# Designing a minibinder against a Halovenus DUF2795 protein

The target is a DUF2795 domain-containing protein from Halovenus, and the sequence used here may represent just one domain of it.

Target sequence: MAARPPSNDLDDEPDTVEFGIVALEARVDDRGVSFPISAGELEAAHGDLRLAVDPSGAKITLAEALAACEQERFESKQDLLNAMHPVFEEKRSSTGLIGRLRALVPF

The site takes in a strand near the target's N-terminus, a central loop and the helical region leading to the C-terminus. The binder is a 79-residue miniprotein.

Starting binder sequence: SLKKEIEKDLKKLVKILKKEGMSEKEIIQDLAMYIYIQYILSAKENKGYSGKFDRKKGRIILYKNKKKIVEYDLKKFLQ

Predicted structure:
């Protein structure tokens, strides 16, 4: 009979969501990605990473982000992060927030 | 200032969202999204924006090029 690990009982712990480039950097650091790297190599090894794109918690995979990215080779972590900014911005606009904002009257 | 204008908008948004019957947590999430969008729209360069959002404490921090540019305590607008 396999022993189950003890659960982490977190009743009031803050739920902090990193989004955008900060989320990408954190996941790249955790995976230990080495540079330079091609988009194909990055997708093959780490395409399953899930990345929050905005405060709502909407997610995109790294594979999806790379498919939307024009740059096919990244010389450094910063080069990757800079190249991905437009991808995160474009994904942001696909949330339902624009419709919600149209119903409100903020100046 | 942009921050002052955003705070004015947040107060209006809270009143609207409370009238619609939204929960405090839902309101906080919408305020965070509003702030994020306003900073993106104000940018001359639409590059390098990211952030951290603590939904339970109602705190959002925005970064541009990994430098902190602004922080909001959203719960103060619920009062």
């Amino acid at each position: 009979m396999a022993a189950r690990p003890p659960s982490n009982d977190l009743d009031d712990e803050p739920d902090t969501v990193e989004f955008g480039i900060v989320a990408l950097e954190a996941r790249v650091d955790d995976r230990g990605v080495s540079f330079p790297i091609s988009a194909g190599e990055l997708e093959a090894a780490h395409g399953d990473l899930r990345l929050a794109v905005d405060p709502s918690g909407a997610k995109i995979t790294l594979a999806e982000a790379l498919a939307a990215c024009e740059q096919e080779r990244f010389e450094s972590k910063q080069d990757l992060l800079n190249a991905m900014h437009p991808v995160f911005e474009e994904k942001r606009s696909s949330t339902g927030l624009i419709g919600r904002l149209r119903a409100l009257v903020p100046f | 200032s942009l921050k002052k204008e955003i705070e004015k908008d947040l107060k209006k948004l809270v009143k609207i969202l409370k009238k619609e019957g939204m929960s405090e947590k839902e309101i906080i999430q919408d305020l965070a999204m509003y702030i994020y969008i306003q900073y993106i729209l104000s940018a001359k360069e639409n590059k390098g924006y990211s952030g951290k959002f603590d939904r339970k404490k109602g705190r959002i921090i925005l970064y541009k090029n990994k430098k902190k540019i602004v922080e909001y305590d959203l719960k103060k607008f619920l009062q």

All structures and changes in binding are computed, reflecting how a structure prediction model judges each variant's interface, and none is measured. Each candidate is made from the parent, the best design so far, and compared with it.

## The binder's helices and the loop that follows

The first candidate changes leucine 17 to tyrosine in the binder's first helix. The starting design has no reliable pose, so the leucine has no contacts to report. The candidate ranks better and becomes the parent. Tyr17 hydrogen-bonds to the backbone of target Leu104, which suggests that a polar tip on a long side chain helps fix the helix against the target's C-terminal region.

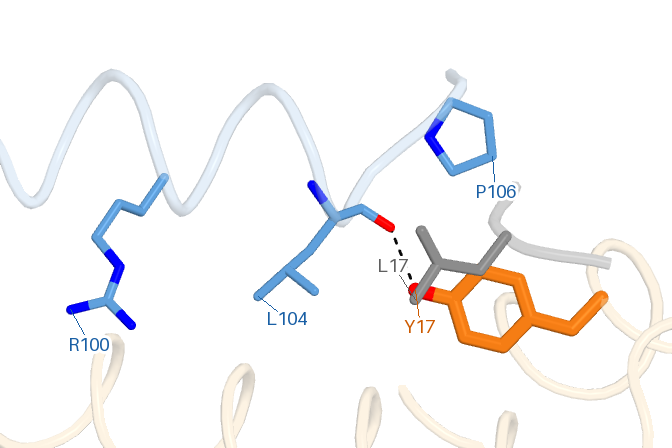
Leucine 17 to tyrosine near target Arg100, Leu104 and Pro106, with the old side chain gray, the new one orange and target residues blue. Each close-up shows one of several predicted models, with close polar atoms joined by dashes; the description keeps to bonds found in a majority of the models.

Next, tyrosine 17 to phenylalanine is paired with lysine 47 to glutamate. The tyrosine supplies that new hydrogen bond, while the lysine, in a binder loop, rests against target Glu89. Predicted binding is weaker. Phe17 touches target Leu104 but has no hydroxyl to bond with, and Glu47 finds no steady partner. Either the missing bond or repulsion from target Glu89 could be responsible.

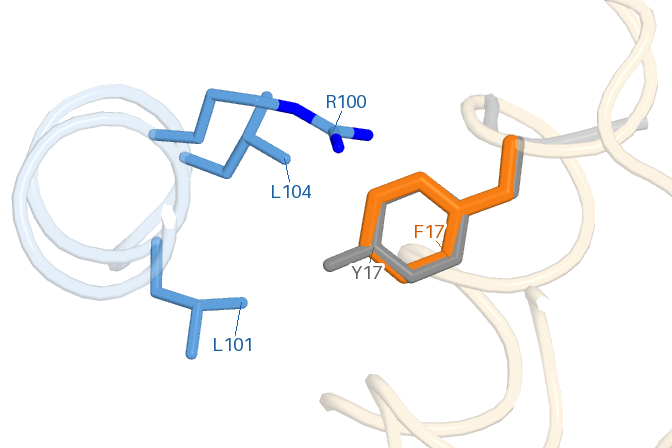
Tyrosine 17 to phenylalanine near target Arg100, Leu101 and Leu104, with the old binder laid onto the new pose.

In the binder's second helix, methionine 33 to valine comes with glutamine 38 to arginine. The methionine spans target Asp54, Pro55, Ser56 and Leu104, whereas the glutamine only grazes target Leu101. The pair ranks worse, and the model cannot place the binder with confidence. A short, branched valine may fail to bridge the target's central loop and C-terminal helix, though the arginine could also contribute.

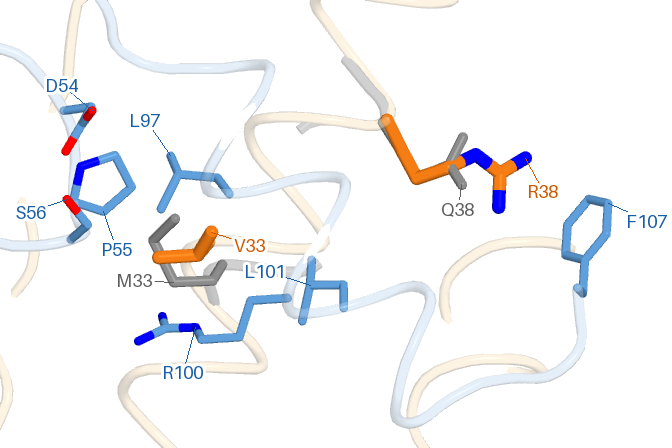
Methionine 33 to valine and glutamine 38 to arginine, with target Asp54, Pro55, Ser56, Arg100 and Leu101.

Glycine 48 to alanine alters a binder loop residue that lightly brushes target His85, Glu89 and Arg92. The edit is predicted to be damaging, and no dependable pose remains. The loop may need a backbone conformation that favors glycine, or it may pass too close to the target helix to admit a methyl group.

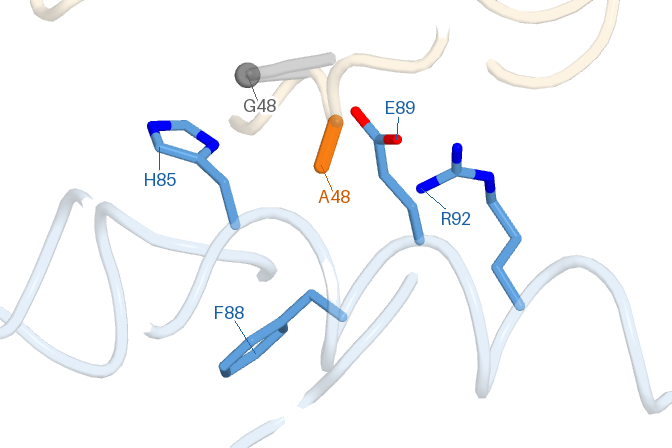
Glycine 48 to alanine beside target His85, Phe88, Glu89 and Arg92.

Aspartate 30 to tyrosine replaces a second-helix side chain that lies against target Leu104. The modelled interaction is about as strong as before, and the parent stays. Tyr30 meets the same leucine. Elsewhere, binder Asp9 gains contact with target Phe107, while binder Met33 loses target Asp54 and Pro55. The ring seems to redistribute packing without improving it.

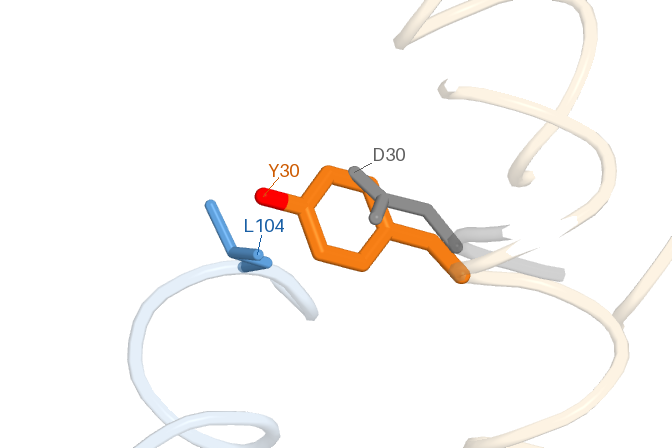
Aspartate 30 to tyrosine next to target Leu104.

## The paired strands

Aspartate 30 to glutamate is combined with glycine 51 to aspartate. Besides the contact of binder Asp30 with target Leu104, this involves the binder's first strand, where Gly51 pairs backbone to backbone with target Phe19. The candidate ranks far worse and has no trustworthy pose. A charged side chain in place of glycine could crowd the strand pairing, but this candidate cannot separate the two edits.

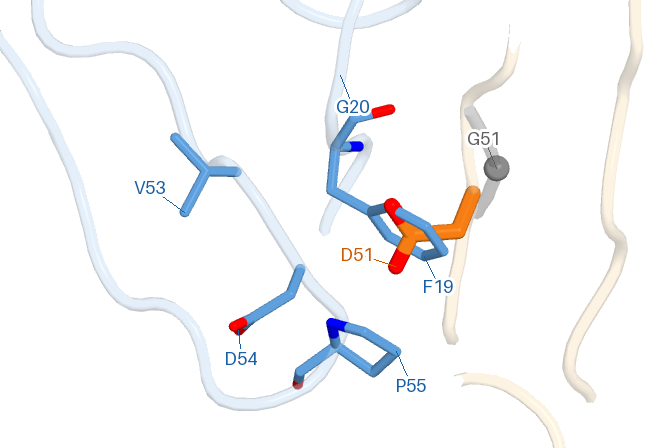
Glycine 51 to aspartate near target Phe19, Gly20, Val53 and Pro55, with the variant laid onto the parent's pose.

Just beyond that strand, lysine 56 to methionine replaces a binder residue that packs against target Asp15 and forms a salt bridge with it. The edit is predicted to be tolerated, with no clear gain, and is not kept. Met56 scarcely reaches the aspartate. The bridge probably contributes little, as is common where water competes for both charges.

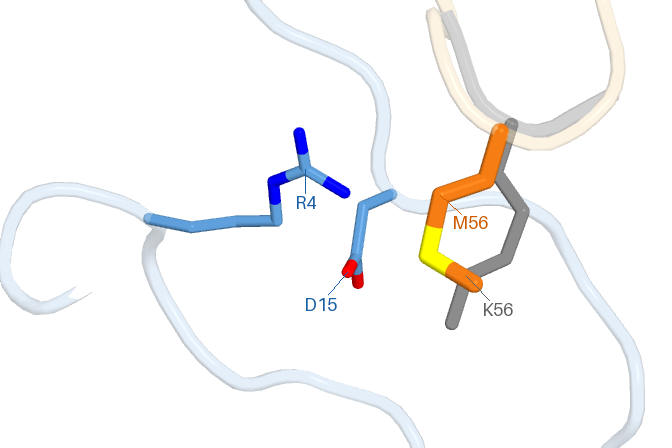
Lysine 56 to methionine with target Arg4 and Asp15.

## Between the target's strand and central loop

Tyrosine 36 to phenylalanine edits a ring on the binder's second helix. The tyrosine sits among target Phe19, Asp54, Pro55 and Arg92 and hydrogen-bonds to the backbone of target Val53. This candidate is predicted to bind better and becomes the parent. Phe36 keeps those packing partners without the bond. Binder Asn46 now packs against target Glu89, and binder Lys52 shifts from target Glu18 to Val22. The hydroxyl's bond may not have repaid the cost of taking a polar group out of water.

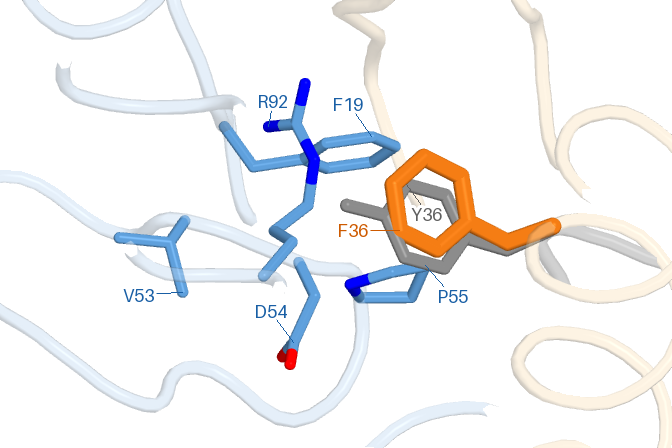
Tyrosine 36 to phenylalanine among target Phe19, Val53, Asp54, Pro55 and Arg92.

Phenylalanine 36 to proline then replaces the ring held among those same target residues. Predicted binding is far weaker. Pro36 reaches only target Pro55, and binder Tyr17 and Asp30 both lose their hold on target Leu104. Proline leaves most of the ring's space empty and cannot donate a backbone hydrogen bond, so it probably distorts the helix as well.

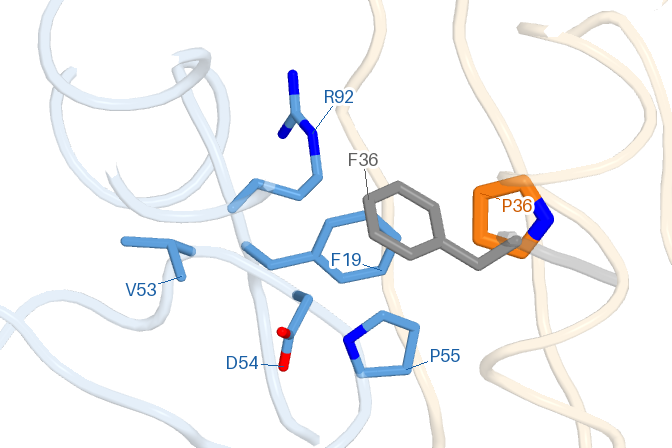
Phenylalanine 36 to proline among target Phe19, Val53, Asp54, Pro55 and Arg92.

## Side chains along the binder's first strand

Lysine 52 to histidine changes a binder side chain that leans on target Val22. The modelled interaction gets weaker. His52 touches target Thr16 instead, binder Tyr63 loses target Val22, and the hydrogen bonds from binder Asp54 to target Thr16 and binder Lys66 to target Gln78 disappear. Lysine's flexible chain and positive charge may suit this acidic target strand better than a short, mostly neutral ring.

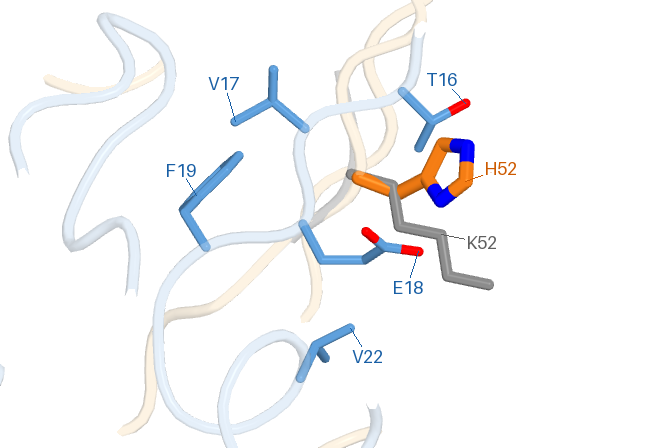
Lysine 52 to histidine with target Thr16, Glu18 and Val22.

Aspartate 54 to serine replaces the binder residue that hydrogen-bonds to target Thr16. The candidate ranks level with the parent, which is retained. Ser54 bonds to the backbone of target Asp15, while binder Arg55 loses its own backbone bond to that residue. One small polar side chain appears to serve about as well as another here.

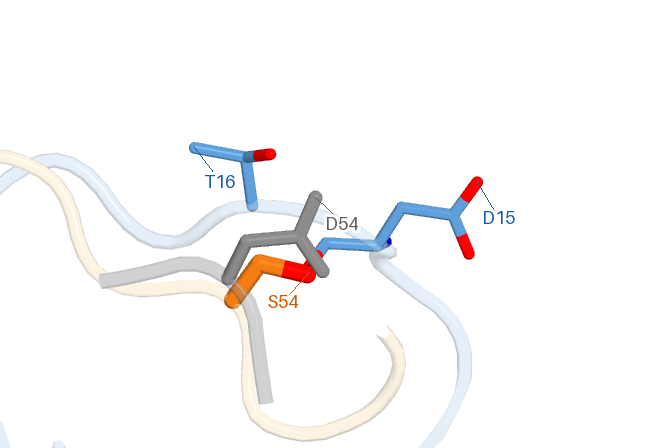
Aspartate 54 to serine beside target Asp15 and Thr16.

Phenylalanine 53 to tryptophan concerns a binder residue whose backbone pairs with target Val17 and whose ring meets target Pro55. The candidate is predicted to bind much worse. Trp53 preserves both interactions and adds packing on target Phe19, and binder Arg55 gains a salt bridge with target Glu13, although binder Tyr63 leaves target Val22. These contacts do not account for so large a drop. The double ring may simply be too bulky for the space.

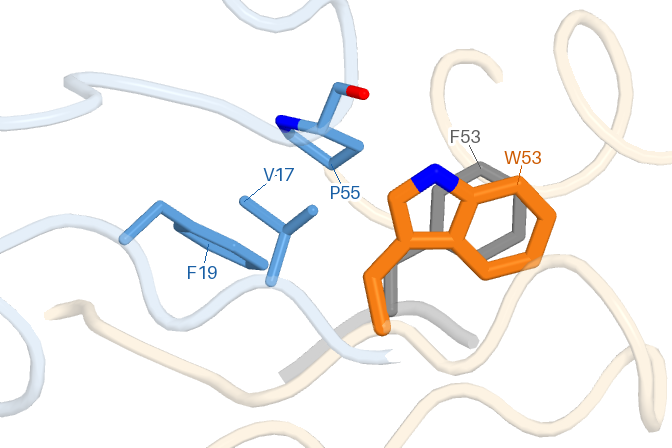
Phenylalanine 53 to tryptophan with target Val17, Phe19 and Pro55.

## Around the rim and across the central loop

Aspartate 30 to glutamate now appears alone, lengthening the binder side chain that touches target Leu104. It ranks worse. Glu30 still meets the leucine, and the contacts offer no clear explanation. Since tyrosine is tolerated here, size alone is an unlikely cause, and the placement of the charge may matter more. The drop is smaller than with the Gly51 edit included, hinting that the latter adds harm, although the parents differ.

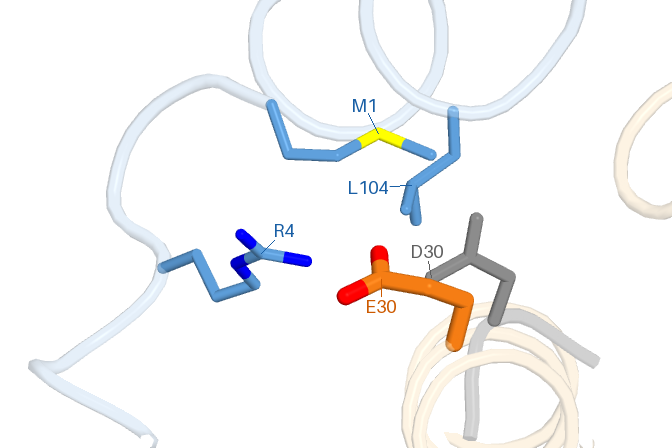
Aspartate 30 to glutamate with target Met1, Arg4 and Leu104.

Asparagine 46 to glutamine lengthens a binder loop residue that packs on target Glu89 and hydrogen-bonds to its backbone and to target Arg92. The edit is predicted to be damaging. Gln46 makes neither bond and only skims the glutamate, and binder Asp54 loses its bond to target Thr16. The extra methylene plausibly carries the amide past its partners.

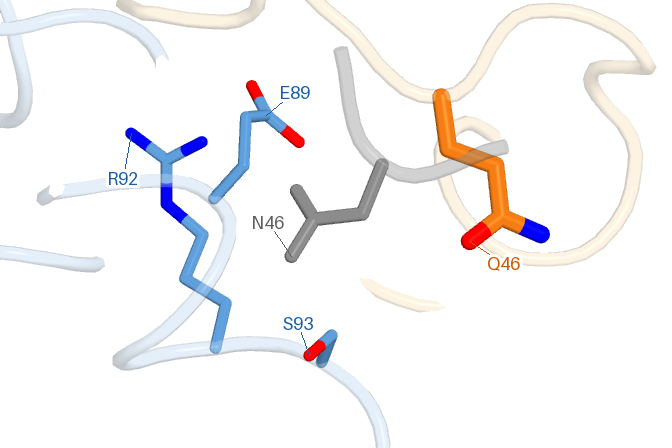
Asparagine 46 to glutamine near target Glu89, Arg92 and Ser93.

Aspartate 30 to asparagine is tried together with phenylalanine 53 to tryptophan. In the parent, the aspartate touches target Leu104, and the phenylalanine target Val17 and Pro55. The modelled interaction gets much weaker. Asn30 keeps its contact, while Trp53 adds packing on target Phe19 and a hydrogen bond to the backbone of target Pro55. Binder Gln29 and Ala32 also reach the target's central loop. Tryptophan alone causes a large drop, making it the likely culprit despite these additions.

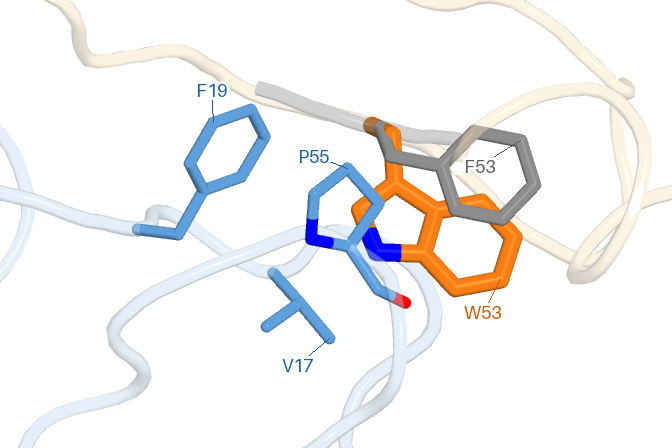
Phenylalanine 53 to tryptophan, from the paired candidate, with target Val17, Phe19 and Pro55.

On the binder's second strand, tyrosine 63 to glutamate replaces a ring that lies against target Val22. The candidate is predicted to bind worse. Glu63 hardly contacts the valine, and binder Lys66 loses its hydrogen bond to target Gln78. A carboxylate is probably a poor cover for this nonpolar patch.

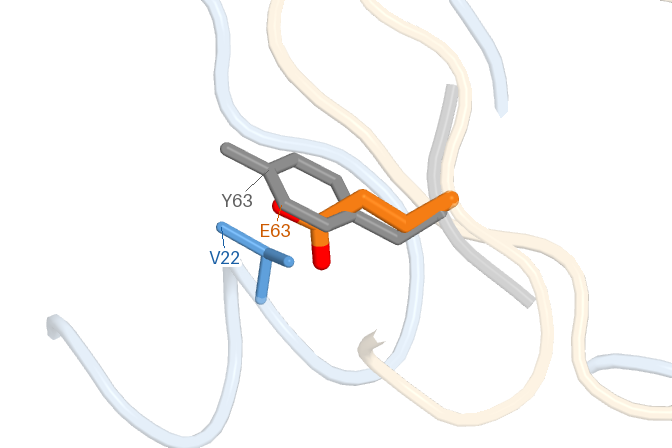
Tyrosine 63 to glutamate beside target Val22.

Isoleucine 37 to leucine reshapes a second-helix side chain packed against target Arg100 and Leu101. Predicted binding is essentially unchanged, so the parent stays. Leu37 has the same partners, and binder Leu41 picks up target Leu97 and Leu101. This surface seems to accept either branching pattern in a nonpolar residue of this size.

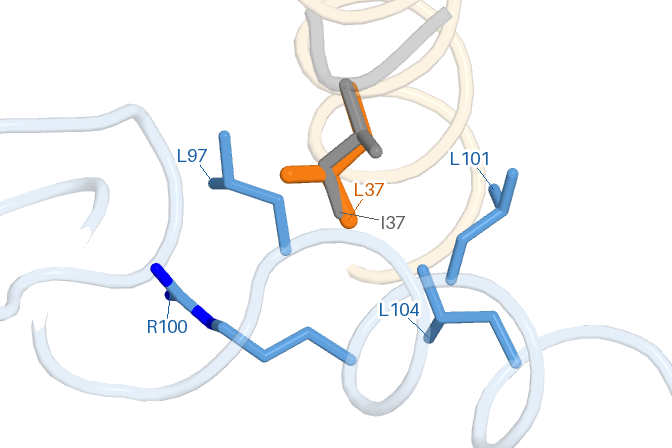
Isoleucine 37 to leucine with target Leu97, Arg100, Leu101 and Leu104.

Asparagine 46 to proline is combined with phenylalanine 53 to tyrosine. The asparagine bonds to target Glu89 and Arg92, while the phenylalanine pairs with target Val17 and packs on target Pro55. The candidate ranks far better, and both edits pass into the new parent. Pro46 gives up the bonds and makes only glancing contact with the glutamate. Tyr53 packs on target Val17, Phe19 and Pro55 and bonds to the Pro55 backbone. Binder Gln29 engages target Ser56, and binder Ala32 meets target Pro55.

Many of these contacts also arise with tryptophan, so they cannot explain the gain by themselves. Tyrosine may achieve them without excess bulk, and proline may stiffen its loop in a useful shape. Neither edit is tested alone, so the credit belongs to the pair.

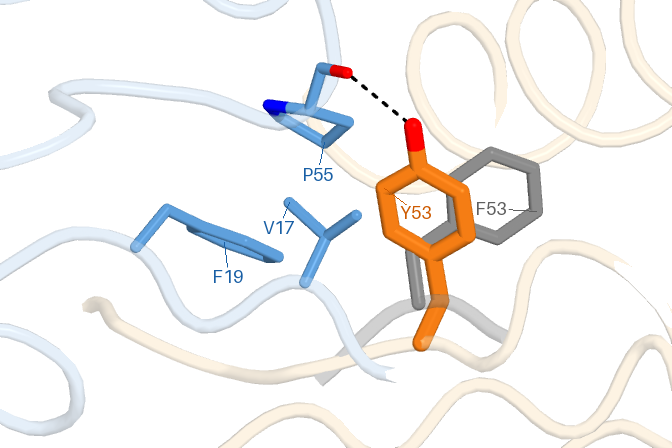
Phenylalanine 53 to tyrosine with target Val17, Phe19 and Pro55.

Glutamine 29 to leucine replaces the second-helix residue that now packs on target Ser56 and hydrogen-bonds to its backbone. Predicted binding is much weaker. Leu29 only brushes target Pro55 and Ser56, and binder Ala32 loses its packing, and Tyr53 its hydrogen bond, to target Pro55. The amide probably helps hold the target's loop where these neighbors can reach it, which leucine cannot do.

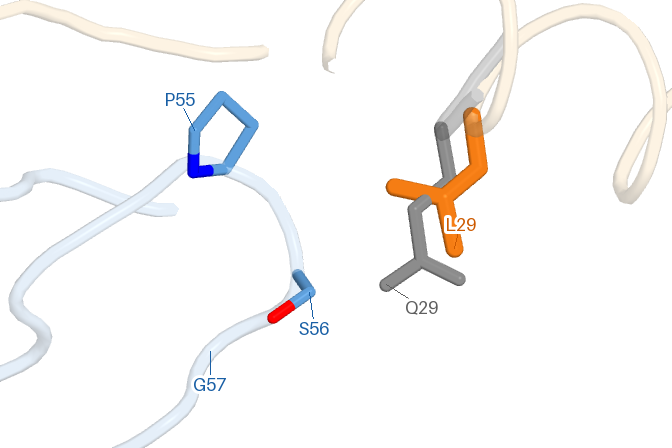
Glutamine 29 to leucine near target Pro55, Ser56 and Gly57.

## The assembled interface

The best design carries leucine 17 to tyrosine, tyrosine 36 to phenylalanine, asparagine 46 to proline and phenylalanine 53 to tyrosine. It ranks far better than the start, and its interface is predicted with confidence.

Final binder sequence: SLKKEIEKDLKKLVKIYKKEGMSEKEIIQDLAMYIFIQYILSAKEPKGYSGKYDRKKGRIILYKNKKKIVEYDLKKFLQ

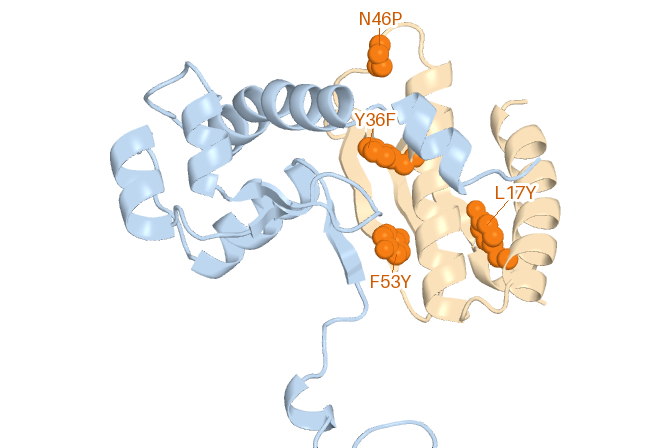
The final complex, with the target pale blue, the binder pale orange and side chains that differ from the start as orange spheres.

The predictions favor a binder that pairs its backbone with the target's edge strand, through binder Gly51, Tyr53 and Arg55, and covers the target's nonpolar C-terminal stretch from Leu97 to Phe107. Binder Leu13, Ile16, Tyr34, Ile37, Ile40 and Leu41 supply much of that cover, with leucine also acceptable at 37. Between these regions, binder Met33 and Phe36 pack on the target's central loop, and position 36 does best with a plain aromatic ring.

Polar groups are favored where binder Tyr17 meets the backbone of target Leu104 and binder Gln29 that of target Ser56. Tyrosine at binder position 53 is favored in company with proline at 46. The binder also does best keeping Gly48, Lys52 and Tyr63, while positions 54 and 56 allow some latitude.

The predictions argue against proline at binder position 36, tryptophan at 53, leucine at 29, glutamate at 30 or 63, glutamine at 46, alanine at 48 and histidine at 52. Shortening Met33 or adding a side chain at Gly51 is suspect, though each is seen only alongside another edit. Throughout, side chains that fit the available space appear to count for more than added contacts.